Client: What is the starting design, and how does it sit on its target?

Consultant: It is a helical minibinder of 93 residues, and the prediction finds no reliable placement for it. The target is an archaeal 4Fe-4S ferredoxin-type domain-containing protein. All structures and binding effects here are computed estimates, untested by experiment.

Client: Here is the target sequence: MVIEWLVGVYVTASRVMVNPERCVGCLACQLACSLKNYGSFSLSKAMIRISRVGGAMRVEYSEDCKGCLECVKWCLYGALTVGGGGGG

And the starting binder: SMSLKELIRLLVEAIENGDKERVKELFFRLVDMIYEADRNGEDLETMFNLMISSHFFGAIYSDIKRGFDNLVASYRRQLATPDGKVVLDILNN

Folding the sequences together gives this model.
């Protein structure tokens, strides 16, 4: 078994369900992550990173992500939702 | 290059004129400005405040995808909200 996932939607280790097709690239989640976890707005300090690759949005999480779900709170477009249903 | 204040004014003008492609272009320019401001170590609080009023811009973006007919009404409703007041404050200061 090499491939476990067959759709563009996926769930992170922090239980965020990611649907990149719904991401508009506004960066609110990335800035909110930095503020919540490091006390200041910074794209570079955030544990979530939003980028454009070949006209598509890419969403990535650092291994240091602690699962605070602040990124989900600030995503208004359904690109980031709670996917695992687990408690936090 | 373009200031944040000028970009927001152009975005509002494009919405009022119903210029869908211009709205999309200016939105992605705003995102590019956030990346540049971050690289330059600039304060991102104003841009975050704008992005949390993304209900305002996100609704307009969705209206562009569905059609033009609701754009003016949507714009006027959003300007009357707290999120719209953030946009007006940016333009006036």
């Amino acid at each position: 078994m090499v491939i476990e996932w067959l759709v563009g939607v996926y769930v992170t280790a922090s239980r965020v369900m990611v649907n990149p097709e719904r991401c508009v690239g506004c960066l609110a989640c990335q800035l909110a992550c930095s503020l919540k976890n490091y006390g200041s707005f910074s794209l570079s300090k955030a544990m979530i990173r939003i980028s454009r690759v070949g006209g598509a949005m890419r969403v990535e999480y650092s291994e240091d992500c602690k699962g605070c779900l602040e990124c989900v709170k600030w995503c208004l477009y359904g690109a980031l939702t709670v996917g695992g249903g687990g408690g936090g | 290059s373009m200031s944040l204040k000028e970009l927001i004014r152009l975005l509002v003008e494009a919405i009022e004129n119903g210029d869908k492609e211009r709205v999309k272009e200016l939105f992605f320019r705003l995102v590019d400005m956030i990346y540049e401001a971050d690289r330059n170590g600039e304060d991102l609080e104003t841009m975050f405040n704008l992005m949390i009023s993304s209900h305002f811009f996100g609704a307009i973006y969705s209206d562009i995808k569905r059609g033009f007919d609701n754009l003016v009404a949507s714009y006027r409703r959003q300007l009357a909200t707290p999120d719209g007041k953030v946009v007006l404050d940016i333009l006036n200061n």

Consultant: Each trial is compared with the baseline, the best design so far. Residues belong to the binder unless I assign them to the target.

Client: What happens with p.Glu45Asn and p.Ser54Ile, both in helix 3?

Consultant: The modelled interface deteriorates. A charge is removed and a small hydroxyl side chain becomes a branched hydrocarbon, but the binder still has no dependable position.

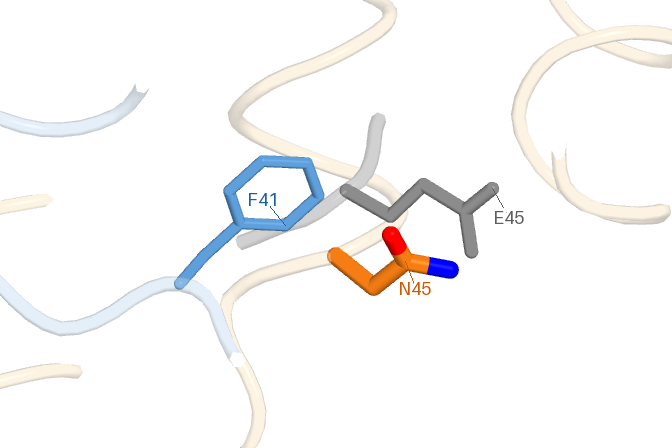
Close-up of p.Glu45Asn near target Phe41, with the old side chain gray, the new one orange and target residues blue. The close-ups each come from a single predicted structure, whose polar contacts are dashed; the discussion ignores those that don't recur across predictions.

Client: And p.Phe28Asn in helix 2 with p.Phe48Thr in helix 3?

Consultant: That is a poorer predicted binder. Two aromatic rings give way to small polar groups, plausibly costing hydrophobic surface, though the docking remains too uncertain to say.

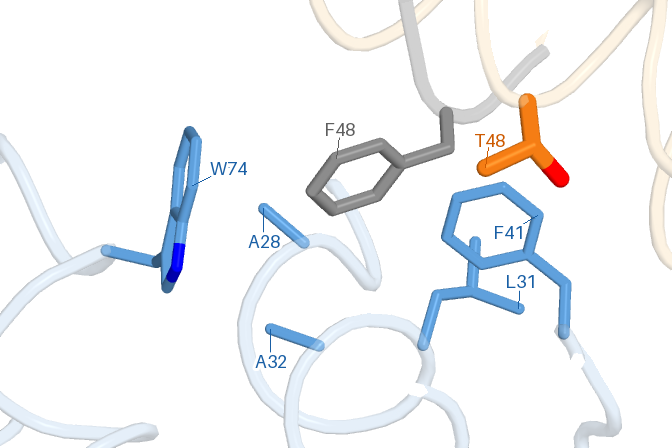
Close-up of p.Phe48Thr with target Ala28, Leu31, Ala32, Phe41 and Trp74.

Client: What about p.Tyr35Gln in helix 2 with p.Phe48Tyr?

Consultant: The pair is inferior by the score. Position 48 keeps a ring while position 35 loses one, and no trustworthy contacts emerge to explain the result.

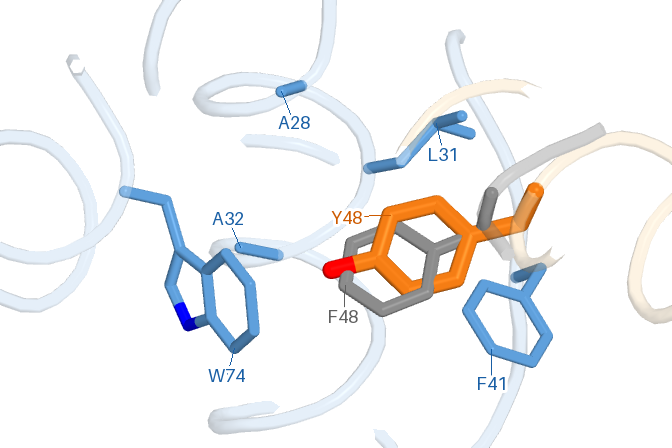
Close-up of p.Phe48Tyr with target Ala28, Leu31, Ala32, Phe41 and Trp74.

Client: Suppose p.Asp38Asn, in helix 2, accompanies p.Phe48Val?

Consultant: This is predicted to be damaging. Neutralizing the acid and shrinking the hydrophobic side chain leaves the placement unresolved, so the starting design remains the baseline.

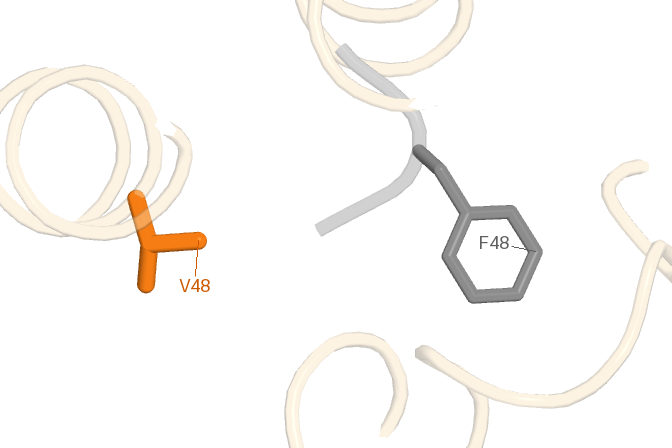
Close-up of p.Phe48Val, with the old binder laid onto the new pose and no target residue near enough to draw.

Client: How do p.His55Arg and p.Phe56Trp fare in helix 3?

Consultant: The modelled interface improves greatly, and both are carried forward. A defined pose appears, with Arg55 resting against target Leu76 and forming a backbone hydrogen bond with target Tyr77, both loop residues. Trp56 makes no consistent target contact. Arginine's long, partly hydrocarbon side chain is the likelier contributor, but the two changed together.

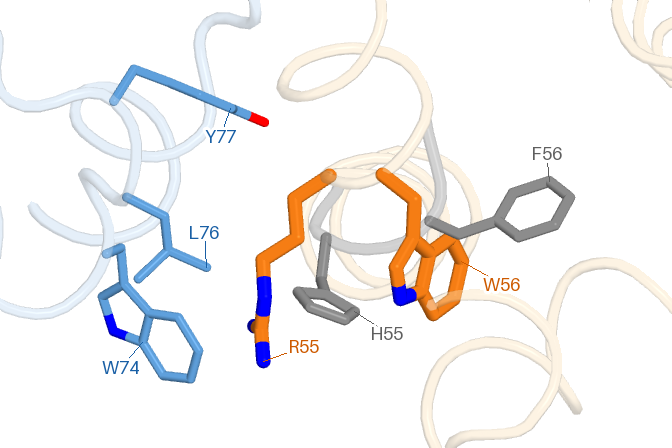
Close-up of p.His55Arg and p.Phe56Trp with target Trp74, Leu76 and Tyr77.

Client: What of p.Phe27Asp in helix 2 with p.Arg55His?

Consultant: That is a far poorer predicted binder. Phe27 lies against the target's loop residues Val24 and Cys26, a nonpolar surface probably ill suited to aspartate. Restoring histidine also removes the arginine beside target Leu76. The pose becomes uncertain, and either substitution could be responsible.

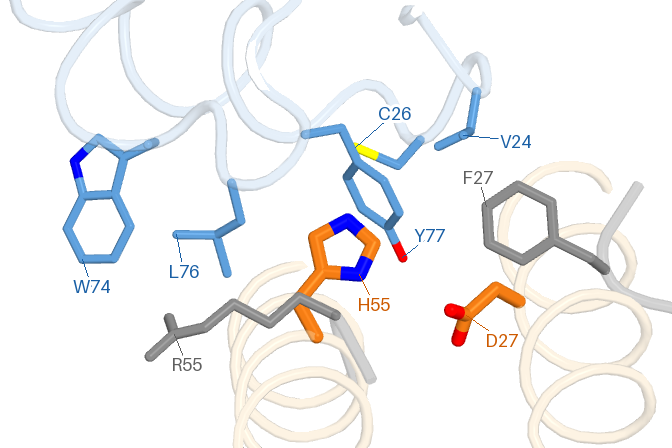
Close-up of p.Arg55His and p.Phe27Asp with target Val24, Cys26, Trp74, Leu76 and Tyr77.

Client: And p.Asp32Glu with p.Ile34Val, both in helix 2?

Consultant: They are markedly inferior by the score. Val34 touches target Leu27 as isoleucine does, and neither acid at position 32 holds a steady contact. The contacts do not explain this loss.

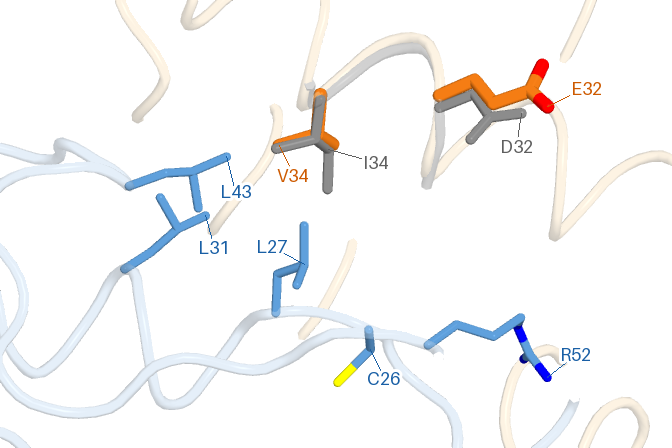
Close-up of p.Ile34Val and p.Asp32Glu with target Cys26, Leu27, Leu31, Leu43 and Arg52.

Client: What does p.Val31Ile in helix 2 do alongside p.Arg55Leu?

Consultant: The pair is predicted to be highly advantageous and enters the baseline. Ile31 keeps valine's contact with target Leu27 and also reaches target Cys26. Leu55 retains the packing on target Leu76 and the backbone hydrogen bond with target Tyr77, while adding the target's helical residues Ala28 and Trp74. An uncharged, branched side chain seems to suit this hydrophobic patch, though the credit cannot be divided.

The binder also shifts. Met47 meets target Phe41, and Met51 meets target Ala28 and Leu31. In exchange, Glu45 leaves target Phe41, Phe48 leaves target Ala28, and Tyr35 loses its hydrogen bond to the backbone of target Ile50.

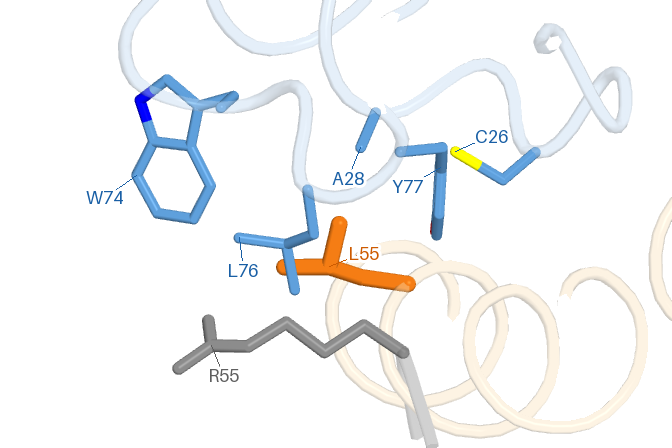
Close-up of p.Arg55Leu with target Cys26, Ala28, Trp74, Leu76 and Tyr77.

Client: How about p.Tyr61Phe in helix 3 with p.Asp83Glu in helix 5?

Consultant: The modelled interface deteriorates sharply. In the baseline, Tyr61 leans on target Val24 and Asp83 only grazes target Leu76. The variant cannot be placed reliably, and those contacts do not show why removing a hydroxyl and lengthening an acid should cost so much.

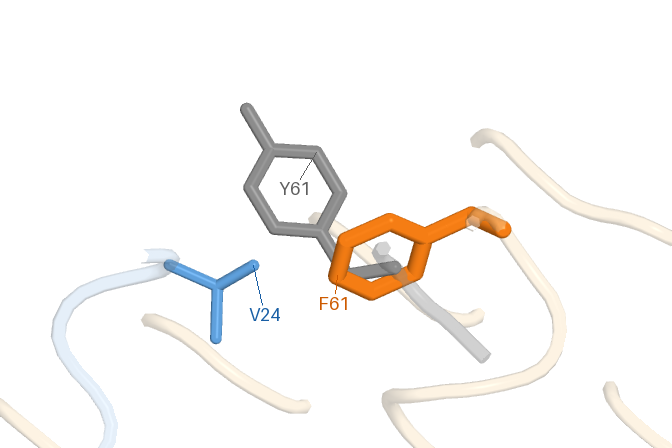
Close-up of p.Tyr61Phe with target Val24.

Client: What follows from p.Leu44Ile and p.Leu55Ala in helix 3?

Consultant: A much poorer predicted binder, with no settled pose. Leu44 touches target Phe41, and isoleucine moves its branch closer to the backbone. Alanine is probably too short to span target Ala28, Trp74 and Leu76 as Leu55 does, although its effect is not isolated.

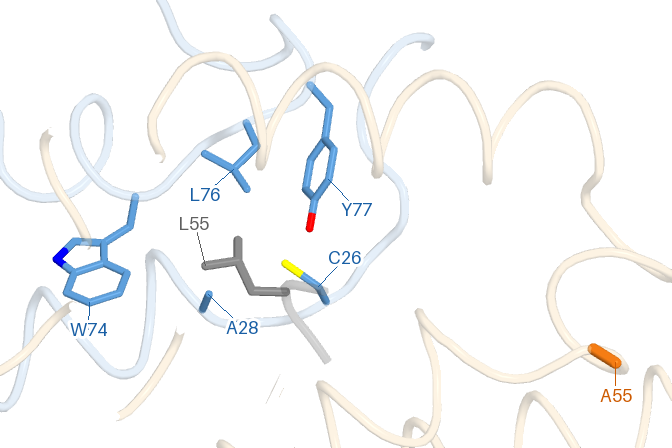
Close-up of p.Leu55Ala, laid onto the earlier pose, with target Cys26, Ala28, Trp74, Leu76 and Tyr77.

Client: And p.Phe48Met with p.Leu55Glu?

Consultant: These are predicted to be severely damaging, and the docking again turns uncertain. Position 48 gives up the ring that lies against target Phe41. Glutamate would put a carboxylate into leucine's hydrophobic patch, where shedding its surrounding water is likely to be costly.

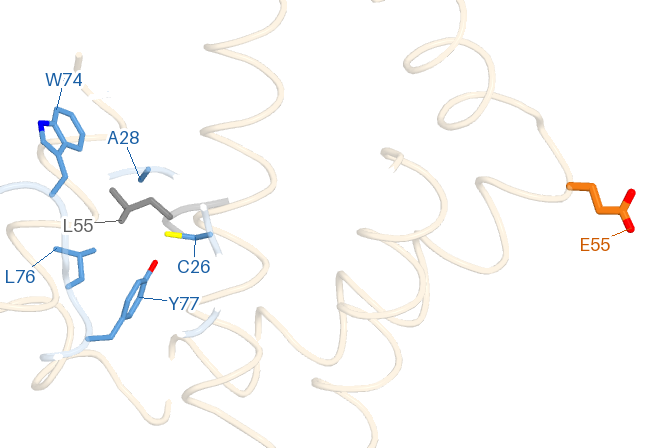
Close-up of p.Leu55Glu, laid onto the earlier pose, with target Cys26, Ala28, Trp74, Leu76 and Tyr77.

Client: What about p.Phe28Tyr with p.Leu55Pro?

Consultant: By the score, that is far inferior. Tyr28 still lies against the target's strand residue Arg52, but Pro55 keeps no lasting target contact. Proline lacks a backbone NH and may distort helix 3. The binder slides back toward its earlier arrangement: Tyr35, Glu45 and Phe48 recover their former contacts, while Met47 and Met51 lose those they gained.

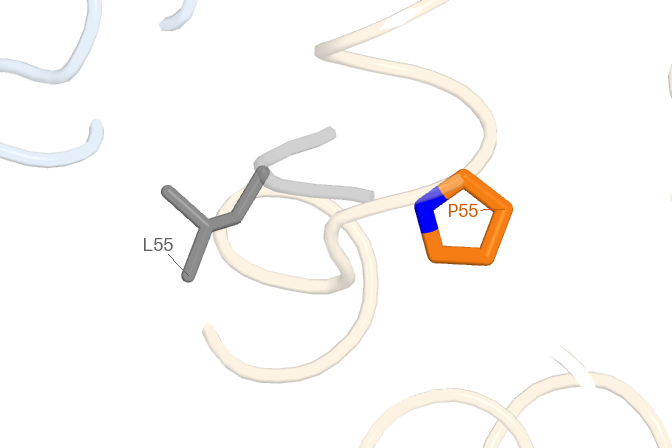
Close-up of p.Leu55Pro, with the old binder laid onto the new pose and no target residue near enough to draw.

Client: How does p.Ile34Val do with p.Met51Ala, in helix 3?

Consultant: The pair is predicted to be tolerated, with about the same score, so the baseline stands. Val34 keeps target Leu27. Met51 reaches target Ala28, Leu31, Phe41 and Trp74, whereas alanine retains only target Leu31. Ala59 now rests on target Tyr77, perhaps compensating. Evidently a residue with extensive contacts can be replaceable. Valine's tolerance here also casts suspicion on p.Asp32Glu in the earlier trial, though that baseline differed.

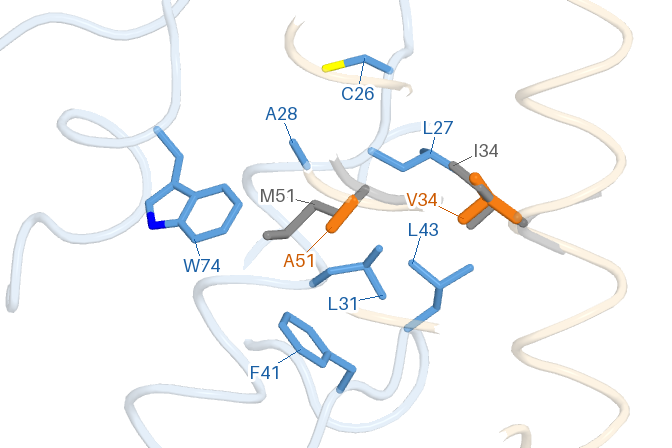
Close-up of p.Met51Ala and p.Ile34Val with target Cys26, Leu27, Ala28, Leu31, Phe41, Leu43 and Trp74.

Client: What happens with p.Tyr61His and p.Lys65Glu in helix 3?

Consultant: The modelled interface deteriorates badly, leaving no credible placement. Histidine offers a smaller, more polar ring than the tyrosine on target Val24. Lys65 hydrogen-bonds to the backbone of target Cys23, and glutamate cannot replace its ammonium group as a donor. Either change might loosen this end of the interface.

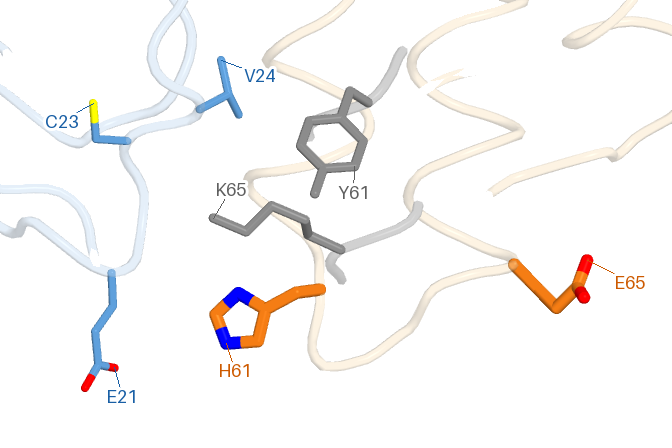
Close-up of p.Lys65Glu and p.Tyr61His, laid onto the earlier pose, with target Glu21, Cys23 and Val24.

Client: And p.Ile31Val with p.Leu55Lys?

Consultant: The variant is a far poorer predicted binder. Val31 keeps target Leu27 but loses target Cys26. Like arginine, Lys55 maintains the contacts with target Leu76 and Tyr77 while missing target Ala28 and Trp74. The pose shifts, with Glu45 and Phe48 taking over contacts from Met47 and Met51. This nearly reverses the earlier gain, supporting Ile31 and Leu55 as a pair.

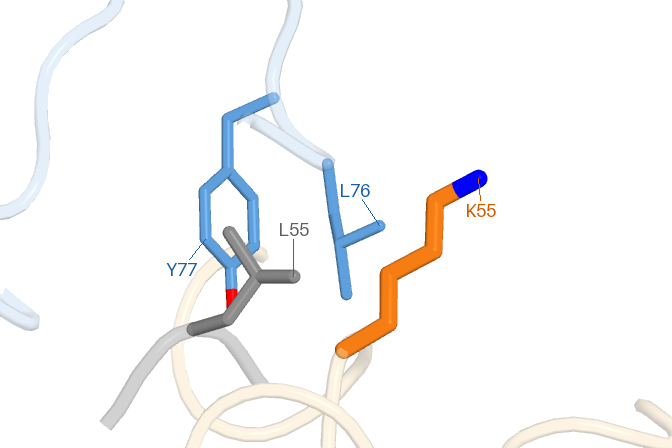
Close-up of p.Leu55Lys, with the old binder laid onto the new pose, beside target Leu76 and Tyr77.

Client: What if p.Leu55Lys comes with p.Met51Val?

Consultant: That is predicted to be very damaging. No reliable pose remains, although Ile31 is present. Since position 51 accepts alanine, lost bulk alone is an unlikely cause. I suspect the charged lysine, but valine's branching and weaker helix preference could contribute.

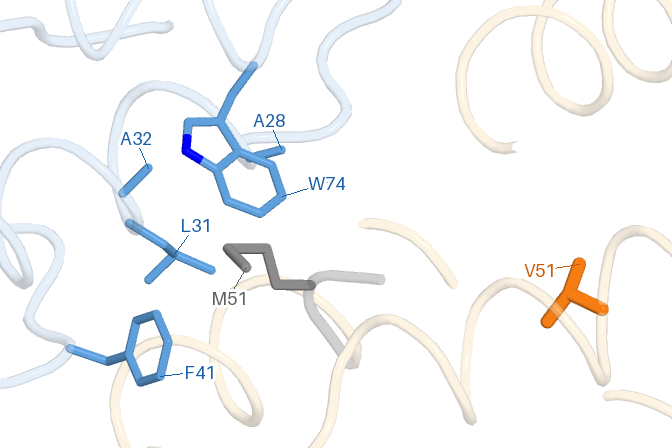
Close-up of p.Met51Val, laid onto the earlier pose, with target Ala28, Leu31, Ala32, Phe41 and Trp74.

Client: What do p.Leu44Asp and p.Trp56Phe give?

Consultant: A design that is superior by the score and becomes the baseline. Asp44 touches target Phe41 as leucine does, neither aromatic at position 56 engages the target steadily, and Ile52 loses contact with target Trp74. These contacts leave the gain unexplained. Position 56 is back to its starting residue, so tryptophan is unnecessary in this background.

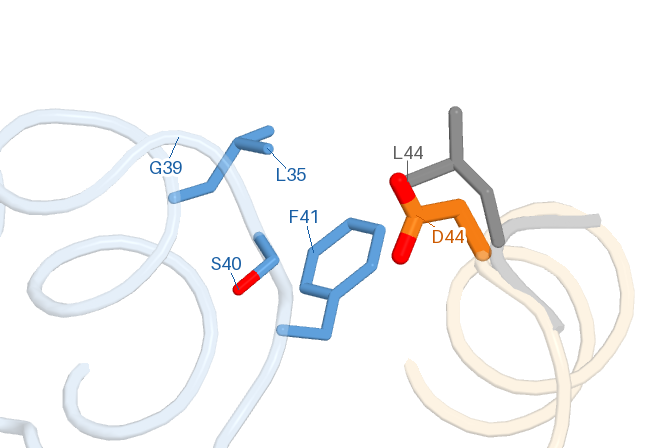
Close-up of p.Leu44Asp with target Leu35, Gly39, Ser40 and Phe41.

Client: How about p.Phe27Tyr with p.Arg66Lys in helix 3?

Consultant: The modelled interface is essentially level with the baseline, and neither is kept. Tyr27 still packs against target Val24, loses packing on target Cys26, and hydrogen-bonds to the backbone of both. Position 66 has no stable contact either way. Elsewhere, Phe28 reaches target Met57, Leu55 settles against target Tyr77, and Asp44 hydrogen-bonds to the backbone of target Phe41. New hydrogen bonds may merely replace those made with water.

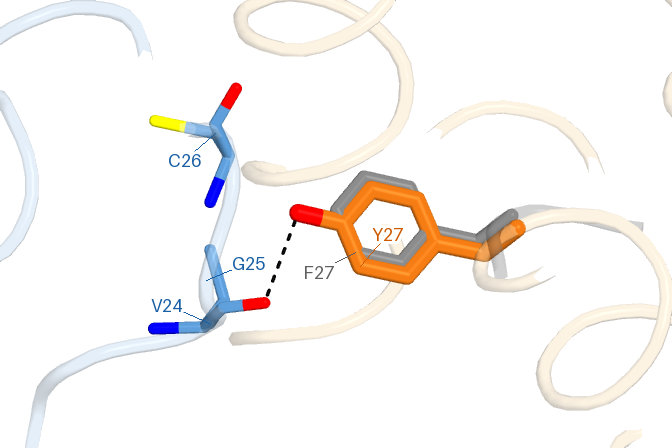
Close-up of p.Phe27Tyr with target Val24, Gly25 and Cys26.

Client: And p.Phe27Met with p.Ala59Leu in helix 3?

Consultant: They are predicted to be tolerated, with no clear gain, so the baseline holds. Met27 keeps target Cys26 but loses target Val24. Leu59 lies against target Leu76 and Tyr77, where alanine only brushes the latter. Ile31 trades target Cys26 for Gly25, Ile52 regains target Trp74, and Leu55 adds packing on target Tyr77. Gains and losses may cancel.

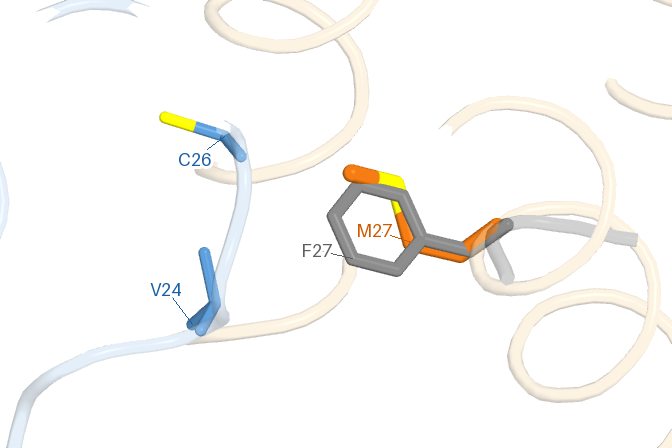
Close-up of p.Phe27Met with target Val24 and Cys26.

Client: Which design is best overall?

Consultant: The one carrying p.Val31Ile, p.Leu44Asp and p.His55Leu relative to the start. It is a far better predicted binder, with a confidently modelled interface.

Its sequence is: SMSLKELIRLLVEAIENGDKERVKELFFRLIDMIYEADRNGEDDETMFNLMISSLFFGAIYSDIKRGFDNLVASYRRQLATPDGKVVLDILNN

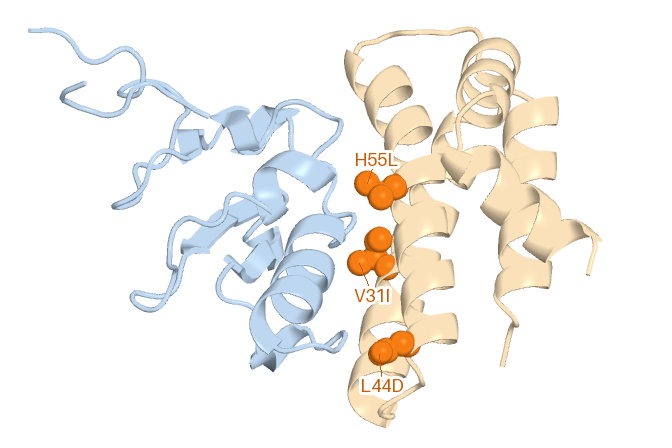
The whole final complex, with the target pale blue, the binder pale orange and side chains that differ from the start as orange spheres.

Client: So what does this target want from a binder?

Consultant: The predictions favor a largely hydrophobic face built from helices 2 and 3. The strongest case, though drawn from paired substitutions, is for leucine at position 55, against target Ala28, Trp74 and Leu76, with isoleucine at 31 against target Cys26 and Leu27.

Around them, position 27 accepts large uncharged side chains near target Val24 and Cys26. Ile34 and Tyr35 cover target Leu27, Phe28 meets target Arg52, and Asp44, Met47, Phe48 and Met51 gather around target Phe41. Positions 34 and 51 can shrink together to valine and alanine. Polar support comes from Asp38, Ser54 and Lys65, which hydrogen-bond to the backbone of target Leu43, Cys26 and Cys23, respectively. Lys24 sits near the like charge of target Arg52, a possible liability that no trial examines.

The predictions argue against replacing Leu55 with a charged residue, alanine or proline. They also suggest caution about an acid at 27 or 65, and about altering Tyr61 or Phe48. Extra contacts alone do not ensure stronger predicted binding; what seems to matter most is keeping the hydrophobic core seated.